# Substitutions in a minibinder against a CHAD domain-containing protein

The target is a CHAD domain-containing protein from Poribacteria bacterium.

Target sequence: MAKARKVTGVAPLRSYYENARIILPQRLEEVYTWEPFIRDETRREELHNMRISIKRLRYTMELFRVAYQNGSQQSAVSGQGSSDLTPDNQYAECLAKLVDLQEILGDIHDADVVLEVLADYASQLGNQGKQGPVYPGIVRLIARTEKARKADYETFLEKWDQLSAAGFKQELLSFFNSSVLVHCSTMVSGEF

Starting binder: MDTEERTIEYTSDDGRVFEVTVLMSDDGFKFRVKNLSKDKKPVTKEEKKNAIIYYLKNEDKLSQ

This is the structural model for those sequences.
Amino acid sequence: MAKARKVTGVAPLRSYYENARIILPQRLEEVYTWEPFIRDETRREELHNMRISIKRLRYTMELFRVAYQNGSQQSAVSGQGSSDLTPDNQYAECLAKLVDLQEILGDIHDADVVLEVLADYASQLGNQGKQGPVYPGIVRLIARTEKARKADYETFLEKWDQLSAAGFKQELLSFFNSSVLVHCSTMVSGEF
Amino acid sequence: MDTEERTIEYTSDDGRVFEVTVLMSDDGFKFRVKNLSKDKKPVTKEEKKNAIIYYLKNEDKLSQ
Repeated sequence: MAKARKVTGVAPLRSYYENARIILPQRLEEVYTWEPFIRDETRREELHNMRISIKRLRYTMELFRVAYQNGSQQSAVSGQGSSDLTPDNQYAECLAKLVDLQEILGDIHDADVVLEVLADYASQLGNQGKQGPVYPGIVRLIARTEKARKADYETFLEKWDQLSAAGFKQELLSFFNSSVLVHCSTMVSGEF
Repeated sequence: MDTEERTIEYTSDDGRVFEVTVLMSDDGFKFRVKNLSKDKKPVTKEEKKNAIIYYLKNEDKLSQ
């Protein structure tokens, strides 16, 4: 049975660790609030809201990153097998997967903004403008933008399905409920 | 399949500067708008729309 030694300044870190335990699962649940809507590609608002929730989760995970580095300086200085996943590497890989999702959802949102602009531009041309050379160009750009959006949406669903099949949500919850909270409980036992 | 990329600068009425990148390929057509100003504020939806309009008016792609 290993006993953690008391560290000077622990009180601020304990409040910090307690906040991580509370805030991070809430951010994660916000992301999954949007999951029932993602199979309808026309749910532009919900797809954009998922991107926002992912961004909030990422920033919160970066804010609390220190809380999930077991041993606070757990680096493989000894040059252990570099292919092995350490807790910090696993956390970083989860963050990278969230960045990947945020980027593809951002591309989808950007396409939706372009489509809005092109629709507005076409509506402002009036009947005479629609007889001129600009209108066929607008129609062509709309079609190309819709094609790119559809490809990005299909890529997003593929990435989401891969993460779901790998148990990504449970992996994140495992980090958020990790040994940092056990360490705090052990220290509260009053051993010095 | 060839990917064509074009980048221009757009300055808004309030003086903020943006980089507008257009990616065109057989698979589609994408816009990206990046803030080049030192203020590091995010690009608003309205600013993104205005930058796209600026690009469309300054390129011959609509007339082709």

Nothing here is measured, as all structures and effects on binding are model predictions.

## Round 1: R32Y and L56Y

Tyrosine replaces both R32, a third-strand residue salt-bridged to target D107, and L56, a helix residue resting against target Y121. The variant is predicted to associate far less readily than the incumbent, which is the starting design. No reliable pose emerges. Lost charge pairing or crowding near target Y121 could be responsible.

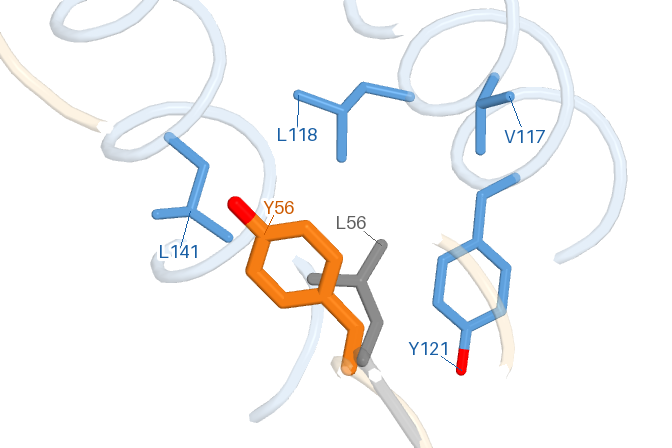
L56Y overlaid on the earlier pose near target V117, L118, Y121 and L141, with the old side chain gray, the new one orange and target residues blue. Here and below, any dashes link polar atoms that lie close in one sampled model; the text counts only contacts that most of the models share.

## Round 2: M24R

M24, on the binder's second strand, grazes target R144. Against the incumbent, M24R loses on predicted affinity. Its placement is uncertain, but repulsion between neighboring arginines is a plausible cause.

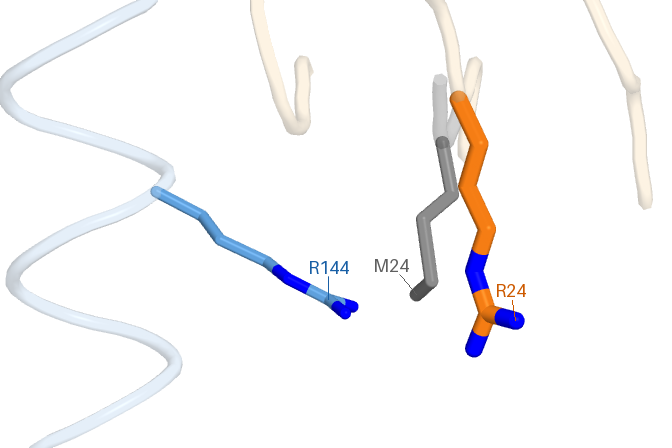
M24R beside target R144.

## Round 3: K30L and K45V

Binder K30, on the third strand, pairs with target D152, while K45, on the helix, lies against target V113 and pairs with E116. Carrying K30L and K45V, the binder is predicted to underperform the incumbent badly. It cannot be placed with confidence. Neither replacement can form a salt bridge, and their individual costs are unresolved.

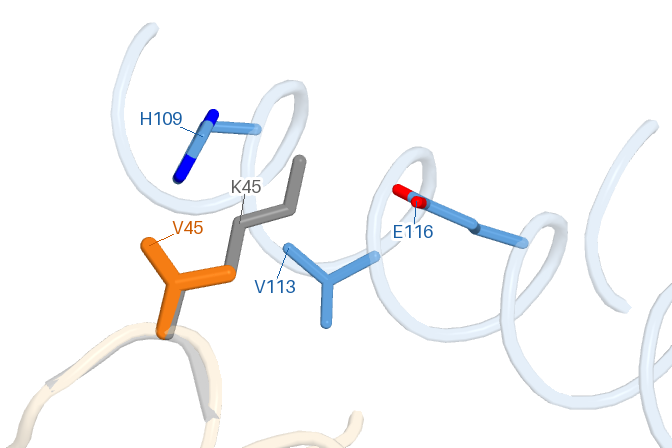
K45V overlaid on the earlier pose near target H109, V113 and E116.

## Round 4: R32K and K45E

These substitutions alter the binder's partners for target D107 and E116, the first keeping its charge and the second reversing it. With both included, the binder is expected to track the incumbent closely, and neither is retained.

K32 finds no stable partner, whereas E45 rests against target H109 and hydrogen bonds to it. Binder L56 gains target L118, while K49 and L62 lose packing on target E116 and Y121, respectively. The two original salt bridges therefore seem replaceable.

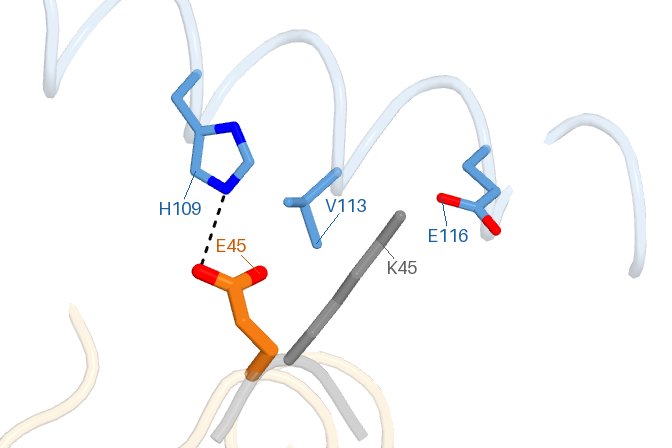
K45E with target H109, V113 and E116.

## Round 5: F31K and Q64D

Binder F31, on the third strand, contacts target V114, and the terminal Q64 brushes target R140. The F31K/Q64D variant is predicted to associate much less readily than the incumbent. No dependable pose results. Putting a charge against a nonpolar valine may be costly, although Q64D could also contribute.

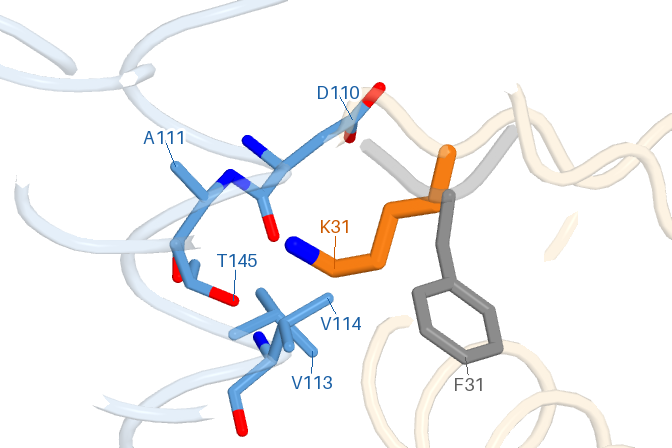
F31K overlaid on the earlier pose near target D110, A111, V113, V114 and T145.

## Round 6: K48F and D60H

K48, on the binder's helix, forms a salt bridge with target D110, while D60, in the C-terminal loop, has no lasting contact. The K48F/D60H variant wins on predicted affinity by a wide margin and becomes the incumbent.

F48 covers target D110, V113 and V114, and H60 meets target L141. Binder M24, D27 and K49 add packing on target L141, K147 and V113, respectively. Burying nonpolar surface probably outweighs the lost salt bridge, though neither substitution can be credited alone.

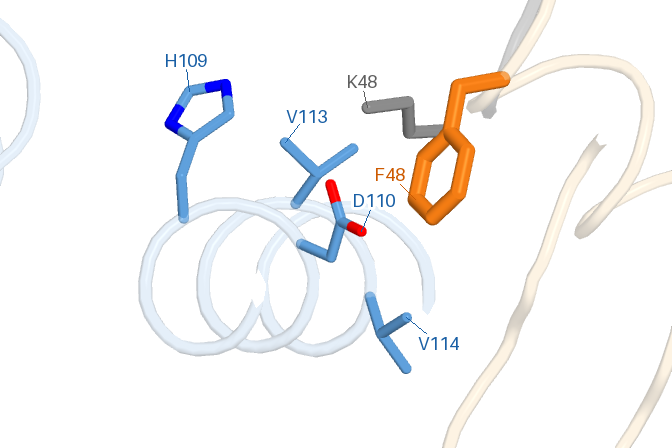
K48F with target H109, D110, V113 and V114.

## Round 7: G28S

G28, on the binder's third strand, only skims target R144 and A148. The binder carrying G28S is predicted to outperform the incumbent greatly, and replaces it.

The contacts do not explain this. Serine touches the same residues just as lightly, while binder F29 and K30 lose packing on target R144 and A148, respectively. Serine may instead restrict a flexible stretch of backbone.

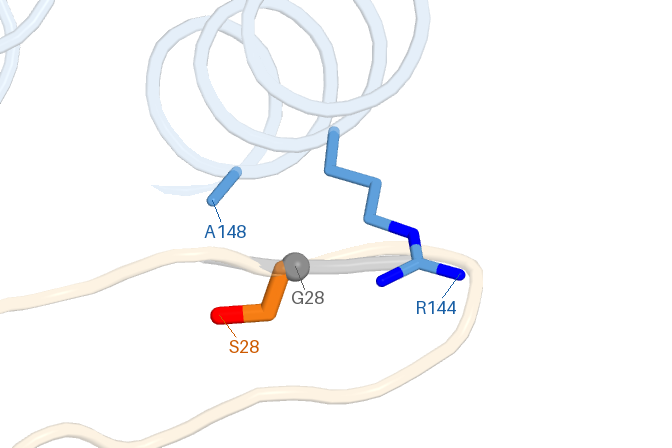
G28S beside target R144 and A148.

## Round 8: M24A and L56Q

Binder M24 now leans on target R144, and L56 on target L118 and Y121. With M24A and L56Q included, the binder is expected to fall far short of the incumbent.

The pose shifts. A24 scarcely reaches target R144, while Q56 moves against target I138 and L141 and hydrogen bonds to the V134 backbone. Binder D26 loses its salt bridge with target R144, and D27 loosens from target K147 and A148. New contacts elsewhere apparently cannot compensate for giving up these and the hydrophobic side chains.

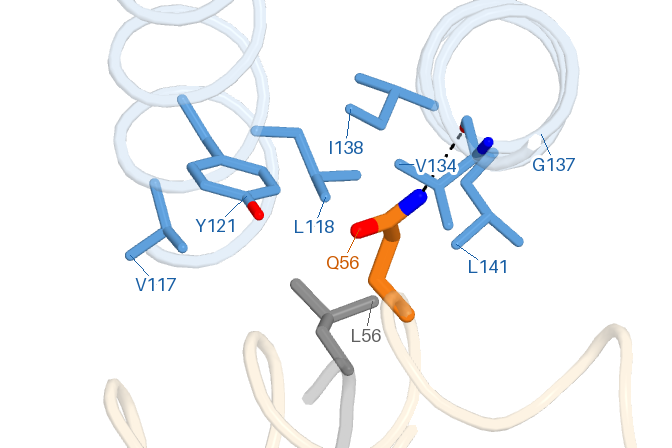
L56Q with target V117, L118, Y121, V134, G137, I138 and L141.

## Round 9: S63Q

S63, near the binder's C-terminus, sits against target P133. The S63Q variant is predicted to associate about as readily as the incumbent and is not kept. Glutamine makes no persistent contact, suggesting that the proline contact contributes little.

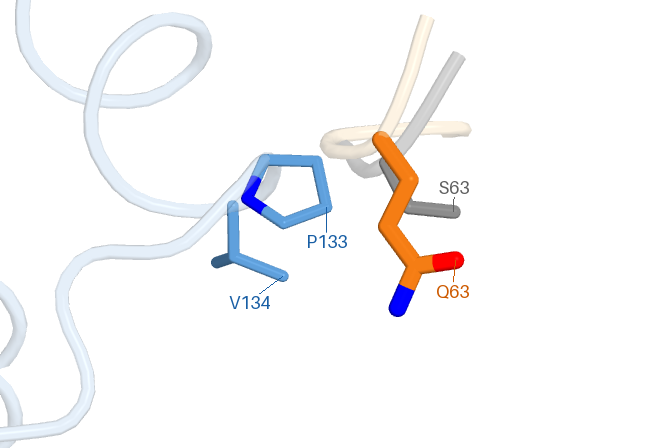
S63Q near target P133 and V134.

## Round 10: H60L and S63L

Leucine replaces binder H60, now only grazing target L141, and S63, which contacts target P133. The variant roughly ties on predicted affinity, so the incumbent stands. L60 remains marginal, L63 reaches target Y121, and binder F31 gains packing on target V114. Extra hydrophobicity at these loop positions seems to offer little.

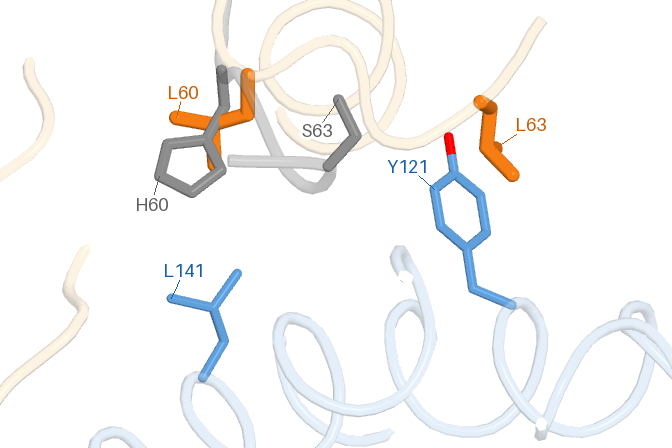
H60L and S63L near target Y121 and L141, with the old binder overlaid on the new pose.

## Round 11: D27E and F29R

Binder D27, in a loop, packs and pairs with target K147 and shares a backbone hydrogen bond with A148. F29, on the third strand, lies against target V114, L118 and L141. Carrying D27E and F29R, the binder is predicted to underperform the incumbent severely.

E27 keeps target K147 but loses the A148 bond. R29 leaves target V114 and L118 and bonds to the R144 backbone, bringing like charges together. Binder M24, S25 and D26 all lose interactions with that arginine. Repulsion and lost hydrophobic packing probably outweigh the gains by binder K30 and F31, though D27E may share the cost.

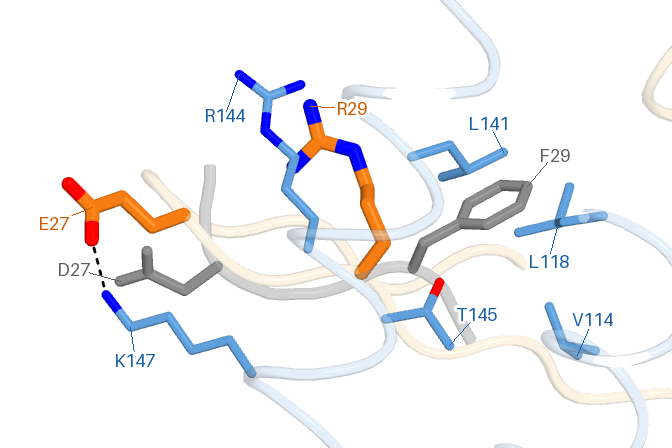
F29R and D27E with target V114, L118, L141, R144, T145 and K147.

## Round 12: K45E and I53L

On the binder's helix, K45 contacts target V113 and pairs with E116, while I53 hardly reaches target V117. With K45E and I53L included, the binder is expected to outbind the incumbent, and both are carried forward.

E45 hydrogen bonds to target H109 and retains V113. L53 reaches target Y121, while binder F48 loses target V114. Since K45E features in the tie of round 4, leucine's fit against the tyrosine is an attractive explanation, but the backgrounds differ and neither substitution is isolated.

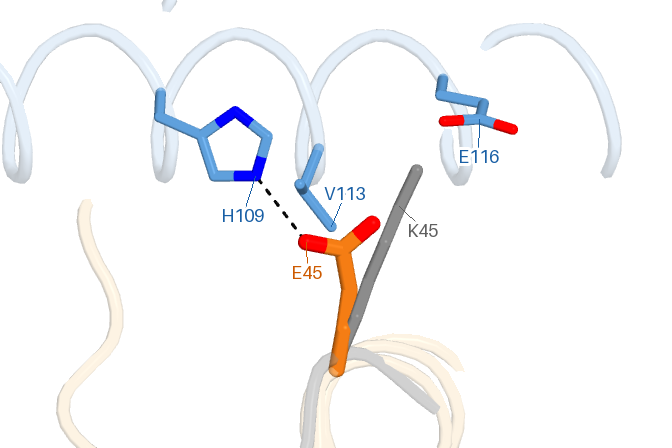
K45E with target H109, V113 and E116.

## Round 13: I52Q and L53F

Binder I52 rests on target V114 and V117, and its helix neighbor L53 on target Y121. The I52Q/L53F variant is predicted to associate far less readily than the incumbent. Its pose is unresolved. A polar amide may suit the valines poorly, or phenylalanine may crowd the tyrosine.

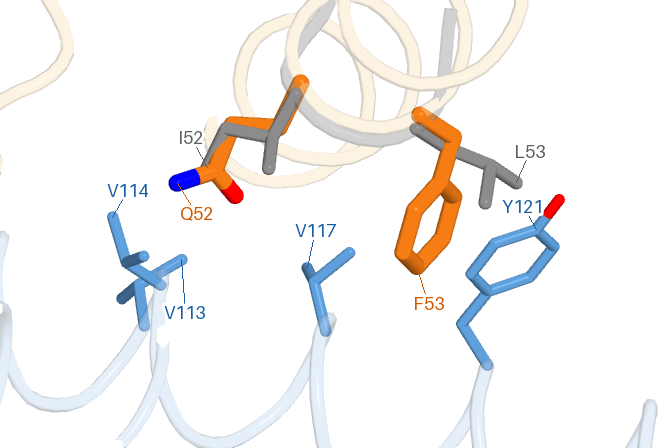
L53F and I52Q overlaid on the earlier pose near target V113, V114, V117 and Y121.

## Round 14: K49E

K49, on the binder's helix, lies across target V113 and V117 and forms a salt bridge with E116. Against the incumbent, K49E loses heavily on predicted affinity. No trustworthy pose is found. Charge reversal probably turns attraction to target E116 into repulsion, perhaps compounded by binder E45 one turn away.

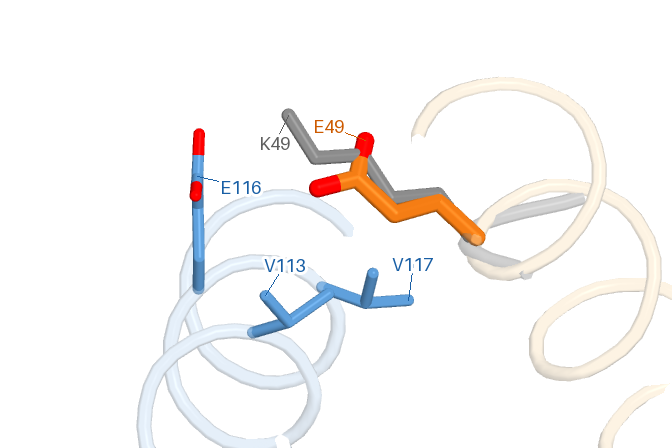
K49E overlaid on the earlier pose near target V113, E116 and V117.

## Round 15: F48M and Q64K

Binder F48 covers target D110 and V113, while Q64 has no consistent partner. Carrying F48M and Q64K, the binder is predicted to underperform the incumbent by a large margin.

M48 touches the same target residues, and K64 grazes target R140. Binder E45 comes close to the similarly charged target E116, while D27 loses its bond to target A148 and L62 its packing on target Y121. Flexible methionine may seat the helix less well than an aromatic ring, or lysine may be unwelcome near the arginine.

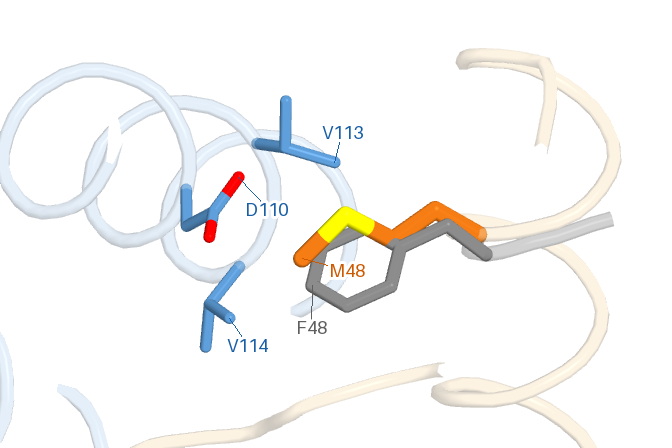
F48M with target D110, V113 and V114.

## The final design and the target's preferences

The best design is that of round 12, combining G28S, K45E, K48F, I53L and D60H. Its modelled interface is confident, and its predicted binding is far better than the starting design's.

Final binder: MDTEERTIEYTSDDGRVFEVTVLMSDDSFKFRVKNLSKDKKPVTEEEFKNAILYYLKNEHKLSQ

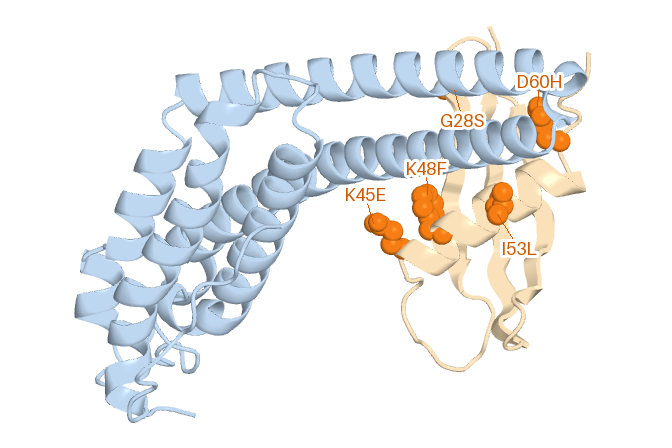
The final complex, with the target pale blue, the binder pale orange and side chains that differ from the start shown as orange spheres.

The predictions favor hydrophobic coverage of the target's helical surface at V113, V114, V117, L118, Y121 and L141. The binder supplies this through aromatic F29 and F48 and aliphatic I52, L53 and L56, with L62 extending to target V134, G137 and I138. Most evidence for these side chains comes from paired substitutions, so individual contributions remain uncertain.

Around this patch, the predictions favor lysine at binder position 49, facing target E116, and serine at 28, both supported by single substitutions. The preferred design also pairs binder D27 with target K147 and K30 with target D152, and sets binder E45 against target H109. Binder positions 60 and 63 appear tolerant.

The predictions discourage positive charge near target R144, an acid at binder position 49, and polar replacements in the hydrophobic patch. Greater bulk is no guarantee either, since variants with aromatic residues at binder positions 53 or 56, facing target Y121, are both predicted to bind much worse.